# A nanobody against a CARD domain-containing protein

The target is a CARD domain-containing protein from Euacanthomorphacea.

Target sequence: LSCSPGTLNKHFVDKHRTALIQRVSTVPSLLDELLVRGVIKQEGYNTVMAQATSQAMMRELYKGPLNACGSSGKDIFYEILEELEPFLISDLKKL

Starting nanobody, numbered sequentially: DVQLQASGGGSVQAGGSLRLSCVASQNIFSFKNMGWYRQVPGSQRERVALIGDDRTDIAGSVEGRFTISRDNAKNSIYLQMNNLKPEDSAVYYCRAVSDYLYWGQGTQVTVSS

This is the structural model for those sequences.
Amino acid sequence: LSCSPGTLNKHFVDKHRTALIQRVSTVPSLLDELLVRGVIKQEGYNTVMAQATSQAMMRELYKGPLNACGSSGKDIFYEILEELEPFLISDLKKL
Amino acid sequence: DVQLQASGGGSVQAGGSLRLSCVASQNIFSFKNMGWYRQVPGSQRERVALIGDDRTDIAGSVEGRFTISRDNAKNSIYLQMNNLKPEDSAVYYCRAVSDYLYWGQGTQVTVSS
């Protein structure tokens, strides 16, 4: 779905940021694919991978690389999440 | 450190059935999901079936013909393949997902017309 002017709708991954931070556990695989697809750079990859827990990794991912990547990068992030964590994504779509 | 052992492939006539098994080296409760993928030479690996959180997902191309199940006591998942067609011929791979992706070695399925 594209954003319409004058709406409060966010990209799906921004709308569900808190749930994704808490529930995504496949972070190393997610980062590998984001790097390959050009959504994040090596520096961002290294910074996120340096965090101690999946929650900390996800927070760092949102704070840095995803904050900078625009809607198309967030679309790719969504696609990767749907491949890795399809049941989680299905749950969030129902909200 | 996670090992997945896939088995049950073989040759069968169109219309026949096969049952694939995948045994994990650790308790499968710890995985976010497990599933079956298949690959024909020269093509991308495609998702066939997933299982996790007491839910399953079956690819539309095999819906109604394939089912996925698991046996937690045996650390195993299964793919029951019925009414097999020549286009189902592929190498089938088991996948498990936690913090990383884990792939088993493939098992060949060949369906002759």

The structures here are computed, and every effect on binding comes from how a structure prediction model rates the interface, not from measurement.

## CDR3 and its surroundings

Trial 1 makes D99Y and L101D in the binder. Asp99 only grazes the target, while Leu101 packs on target Leu84 and hydrogen-bonds through its backbone to Ser29. Computed binding goes down. Tyr99 reaches target Pro28, but Asp101 gives up Leu84, probably because a short, charged side chain suits that greasy surface poorly.

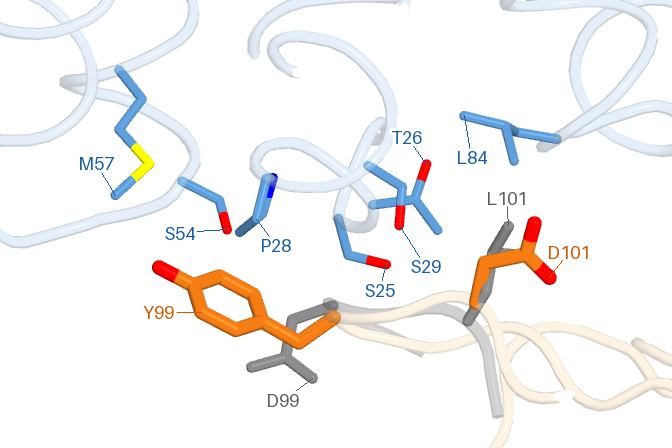
D99Y and L101D near target Pro28, Ser29 and Leu84, with old side chains gray, new ones orange and target residues blue. These views use one predicted model apiece and draw its polar contacts as dashes; the text follows the consensus of the predictions, so the two can differ.

Trial 2 pairs R95K with V97S. Arg95 forms a salt bridge with target Glu83, and Val97 rests on target Thr26. The variant is predicted to bind worse. Both new residues hydrogen-bond to target backbone, which apparently does not repay the lost bridge and packing.

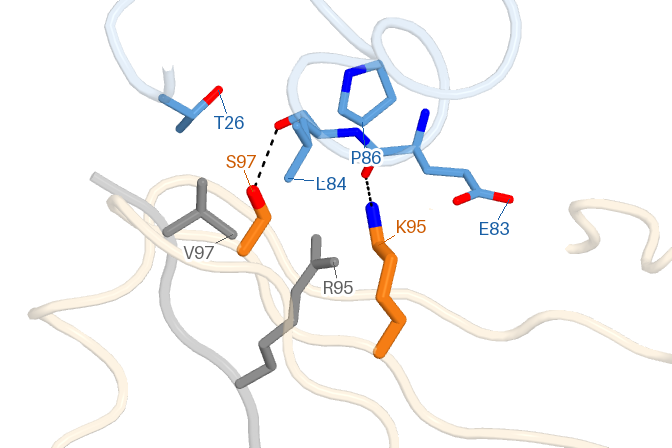
V97S and R95K with target Thr26, Glu83 and Leu84.

Trial 3 tries L50Q and I51L in CDR2, where Leu50 covers target Pro86 and Phe87 and Ile51 hardly reaches Phe87. The pair is inferior by the computed score. Leu51 stays peripheral and Gln50 keeps only Pro86, suggesting that an amide covers the aromatic ring less well.

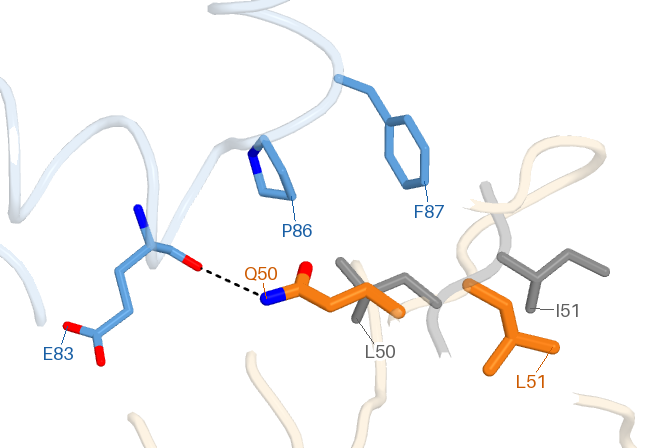
L50Q and I51L beside target Pro86 and Phe87.

Trial 4 introduces S98L and Y100V. Ser98 skims target Ser25 and Thr26, and Tyr100 lies against target Pro28. The substitutions are predicted to diminish binding. Neither new side chain packs firmly, and binder Tyr37 and Arg47 lose their bonds to target Glu83, which may be the cost.

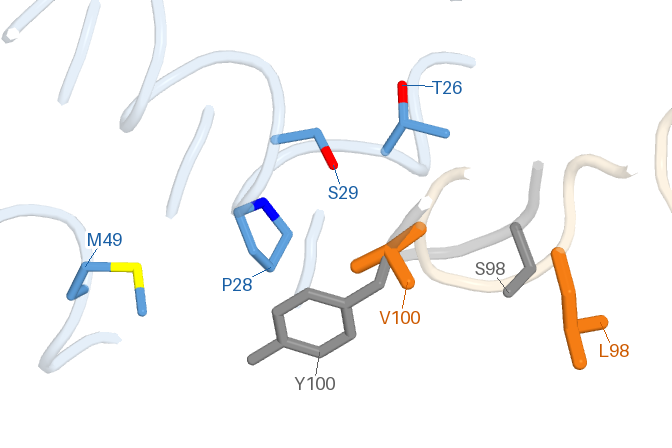
Y100V and S98L near target Thr26, Pro28 and Ser29.

Trial 5 combines V97Y and S98D, replacing the valine on target Thr26 and its loosely engaged neighbour. Computed binding drops. Tyr97 packs on target Leu84 and Asp98 finds no stable partner. The pose shifts, perhaps to accommodate the ring, and binder Lys32 loses its salt bridge to target Glu85.

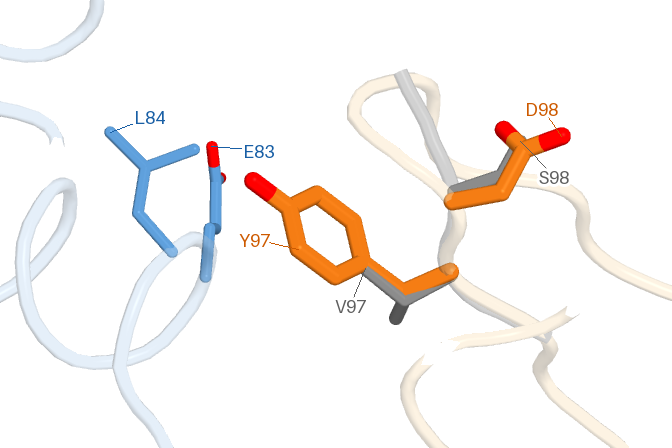
V97Y and S98D near target Glu83 and Leu84, with the old binder laid onto the new pose.

Trial 6 brings N33Y and L101W. Asn33 hydrogen-bonds to the backbone of target Leu84 and touches Phe87, while Leu101 packs on Leu84. This design is predicted to bind worse. Tyr33 bonds to target Glu85 and Trp101 reaches target Glu33, but the Leu84 backbone bond and the framework's links to Glu83 disappear, possibly through crowding.

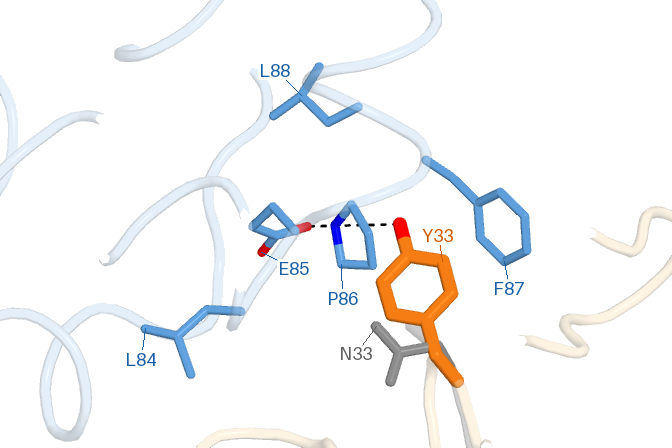
N33Y among target Leu84, Glu85, Pro86 and Phe87.

## The target's Pro86–Phe87 patch

Trial 7 makes L50Y and D57N. Both original residues lie on target Phe87, and Leu50 also covers Pro86. Computed binding goes down. Tyr50 adds a bond to the backbone of target Glu83, while binder Arg47 switches from Glu83 to Glu82 and binder Arg55 loses its bond to the Phe87 backbone. These mixed changes offer no clear explanation.

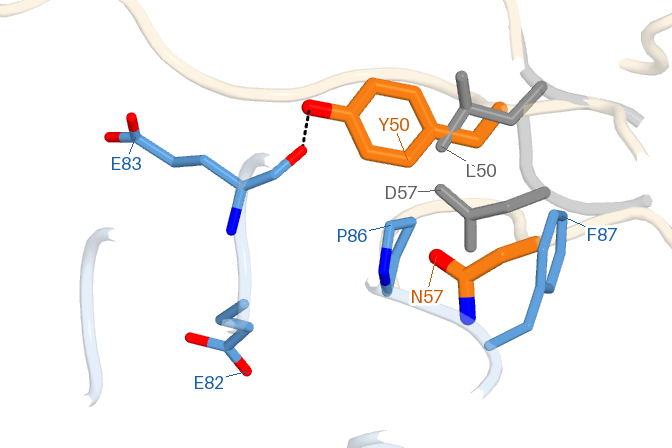
L50Y and D57N with target Glu83, Pro86 and Phe87.

Trial 8 tests D57M and D99Q. Asp57 sits against target Phe87, and Asp99 brushes the target from Ser25 to Ser29. The pair is predicted to boost binding and becomes the current lead. Met57 spans Pro86 and Phe87, plausibly a better match for nonpolar rings than a carboxylate. Gln99 packs on Pro28 and bonds through its backbone to Ser29, and binder Arg47 engages target Glu82. Either substitution could be responsible.

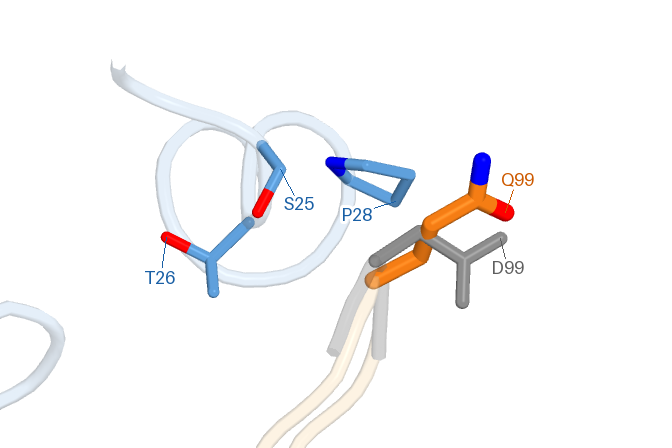
D99Q beside target Ser25, Thr26 and Pro28.

Trial 9 adds L50M and S98T to the current lead, in which Leu50 covers target Pro86 and Phe87 and Ser98 makes only glancing contact. Computed binding is essentially unchanged, and neither is kept. Met50 leaves Pro86 but stays on Phe87, so another flexible hydrophobe seems tolerable. Thr98 remains marginal.

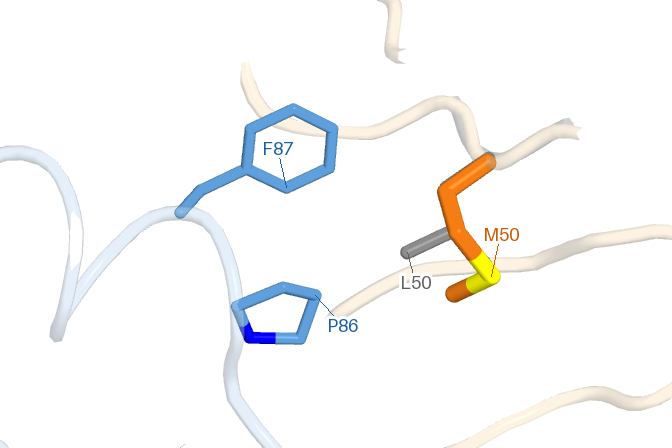
L50M against target Pro86 and Phe87.

## CDR1 and the neighbouring loops

Trial 10 makes K32N and Y100Q. Lys32 bonds to target Ser25 and the Arg23 backbone and forms a salt bridge with Glu85; Tyr100 packs on target Pro28. Computed binding goes up, making this the current lead. Asn32 hydrogen-bonds to Ser25 and Glu85 and packs on Thr26, so a compact amide seems able to replace the charge. Gln100 scarcely touches the target, but binder residues 97 to 99 gain contacts, suggesting that CDR3 seats better.

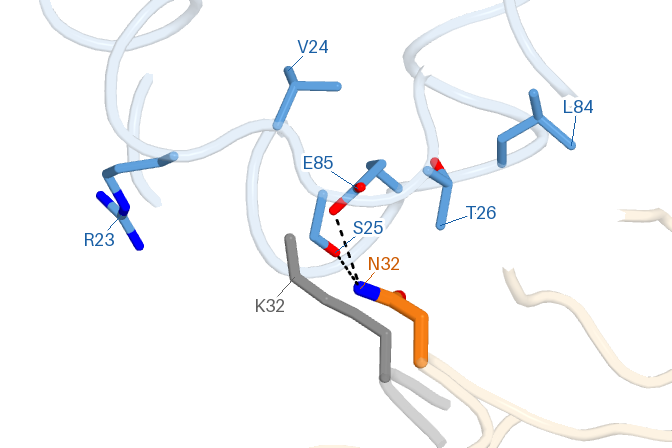
K32N with target Arg23, Ser25, Thr26 and Glu85.

Trial 11 combines N33F, V97I and Q99S. Asn33 holds the backbone of target Leu84, Val97 packs on Thr26 and Leu84, and Gln99 contacts Ser25, Pro28 and Ser29. The result is inferior by the computed score. Phe33 packs broadly, but its ring cannot hydrogen-bond. Ile97 leaves Thr26 and Ser99 keeps only Ser29, so the losses probably outweigh the added packing.

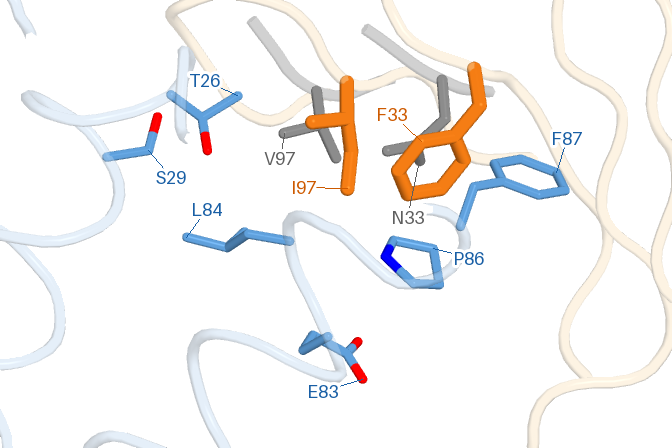
N33F and V97I near target Thr26, Leu84, Pro86 and Phe87.

Trial 12 tries N33H, M57D and Q100F. Asn33 bonds to target Leu84, Met57 covers Pro86 and Phe87, and Gln100 grazes Ser29. The variant is predicted to bind worse. His33 packs on Pro86 and Phe87 and Phe100 on Pro28, but the Leu84 bond is gone and Asp57 hardly meets the patch. Either loss may matter.

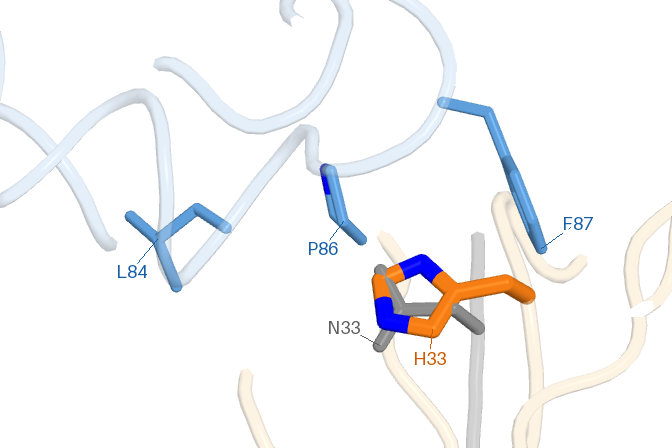
N33H beside target Leu84, Pro86 and Phe87.

Trial 13 makes M57L and V97S, changing the residues on target Pro86 and Phe87 and on Thr26 and Leu84, respectively. Computed binding falls sharply. Leu57 keeps the patch and adds target Ser90, whereas Ser97 loses its packing and binder Asn32 and Asn33 lose hydrogen bonds. Serine is the likelier culprit, as in trial 2, though it is never tested alone.

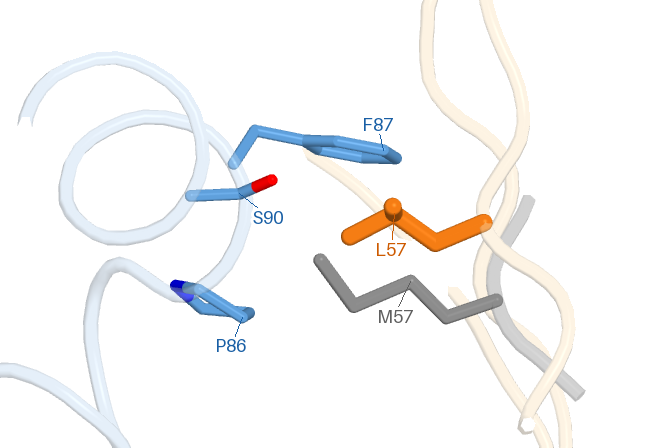
M57L with target Pro86, Phe87 and Ser90.

## Across the binding face

Trial 14 introduces L50G, I51N and L101Q. Leu50 packs on target Pro86 and Phe87, while Ile51 and Leu101 now touch the target only lightly. The design is predicted to bind far worse. The model cannot place it reliably, so contacts give no explanation, although stripping the side chain from position 50 is a plausible cause.

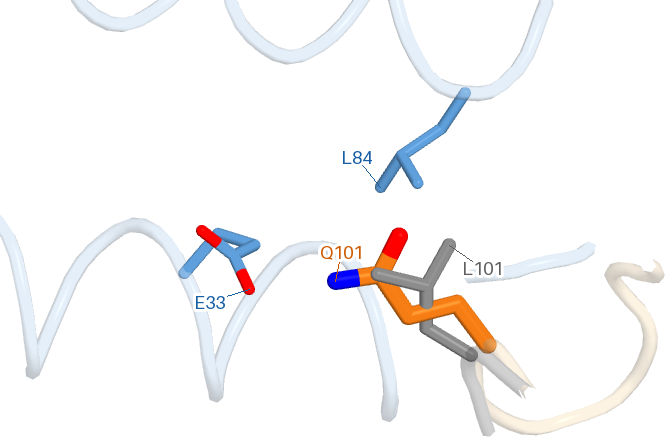
L101Q near target Glu33 and Leu84, with the variant laid onto the earlier design's pose.

Trial 15 pairs N32F with R55T. Asn32 bonds to target Ser25 and Glu85, while Arg55 lies on Phe87 and forms a salt bridge with Asp91. Computed binding drops steeply. The pose is again too uncertain to read, but phenylalanine has no polar group and threonine no charge to sustain those bonds.

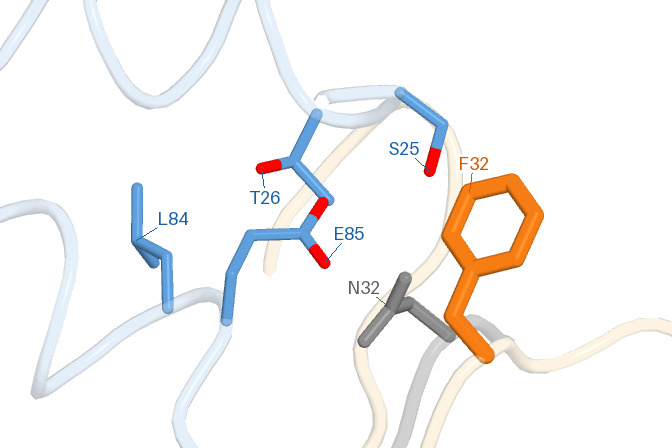
N32F with target Ser25, Thr26 and Glu85.

Trial 16 tests M57D and Q99A, replacing the methionine on target Pro86 and Phe87 and the glutamine along Ser25, Pro28 and Ser29. The pair is predicted to diminish binding. Ala99 loses Ser25 but preserves the rest, and Asp57 gives up Pro86. Together with trials 8 and 12, this hints that methionine suits the patch better than aspartate.

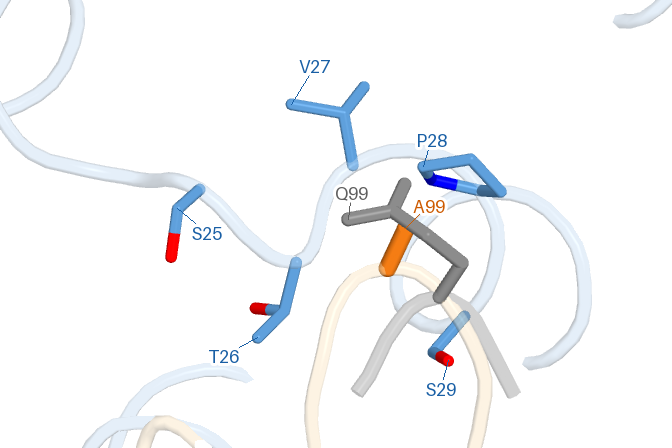
Q99A along target Ser25 to Ser29.

Trial 17 makes G52D, S98G and L101Q. Gly52 is just within reach of target Phe87, Ser98 bonds through its backbone to Ser29, and Leu101 skims Ser29 and Leu84. This variant is superior by the computed score and becomes the current lead. Asp52 packs on Phe87, Gly98 keeps the backbone bond, and Gln101 packs on Leu84 while hydrogen-bonding to target Glu33. Glutamine plausibly suits that mixed surface, which would point to the CDR2 substitutions in trial 14, though none is isolated.

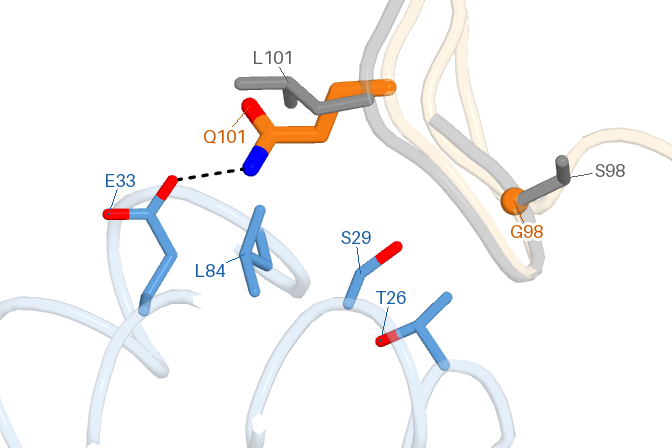
L101Q and S98G near target Ser29, Glu33 and Leu84.

Trial 18 combines N32F, I51T and T56D. Asn32 bonds to target Ser25 and Glu85 and packs on Thr26, while Ile51 and Thr56 merely brush Phe87. Predicted binding is far worse. Thr51 and Asp56 stay peripheral, Phe32 makes no lasting contact, and binder Asn33 loses Leu84 and Phe87. As in trial 15, the ring probably fits this polar site badly.

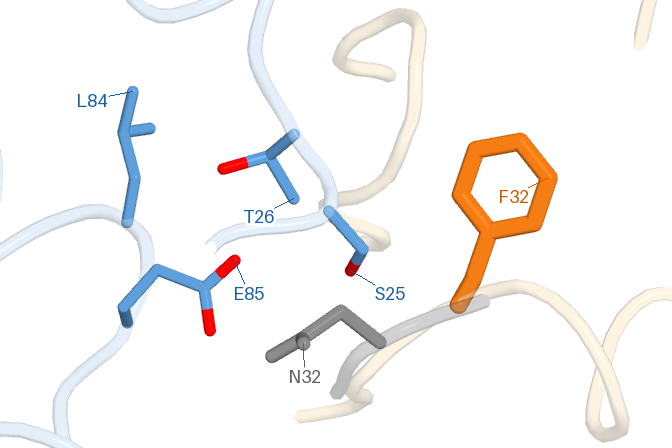
N32F near target Ser25, Thr26, Leu84 and Glu85.

## What the target wants

The best design comes from trial 17 and carries K32N, G52D, D57M, S98G, D99Q, Y100Q and L101Q. It is predicted to bind far better than the start, with a confidently modelled interface.

Final sequence: DVQLQASGGGSVQAGGSLRLSCVASQNIFSFNNMGWYRQVPGSQRERVALIDDDRTMIAGSVEGRFTISRDNAKNSIYLQMNNLKPEDSAVYYCRAVGQQQYWGQGTQVTVSS

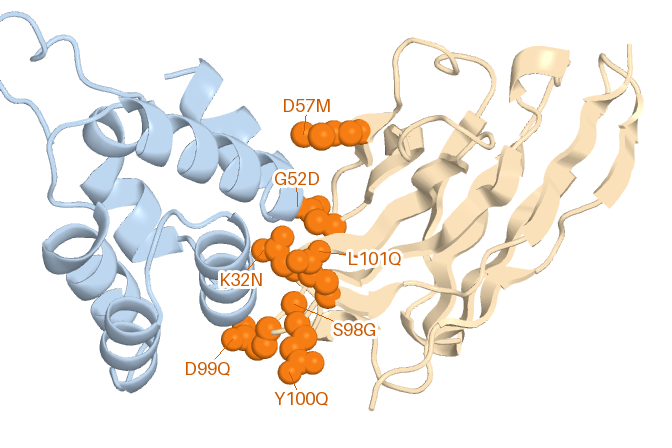
The final complex, with the target pale blue, the binder pale orange and side chains that differ from the start as orange spheres.

The predictions favor nonpolar cover for target Pro86 and Phe87, from leucine or methionine at binder position 50 and methionine at 57, and valine at 97 against target Leu84. Around this core they favor amides: binder Asn32 for target Ser25 and Glu85, Asn33 for the Leu84 backbone, Gln99 for Ser25 and Pro28, and Gln101 for Glu33. The backbone of binder residues 98 to 100 holds target Ser29, and binder Arg47, Arg95 and Arg55 pair with target Glu82, Glu83 and Asp91, respectively.

The predictions argue against rings at binder positions 32 and 33, serine or larger residues at 97, glycine or glutamine at 50, aspartate at 57, and replacing Arg55 or Arg95. Because the substitutions always come in groups, each of these preferences remains an inference.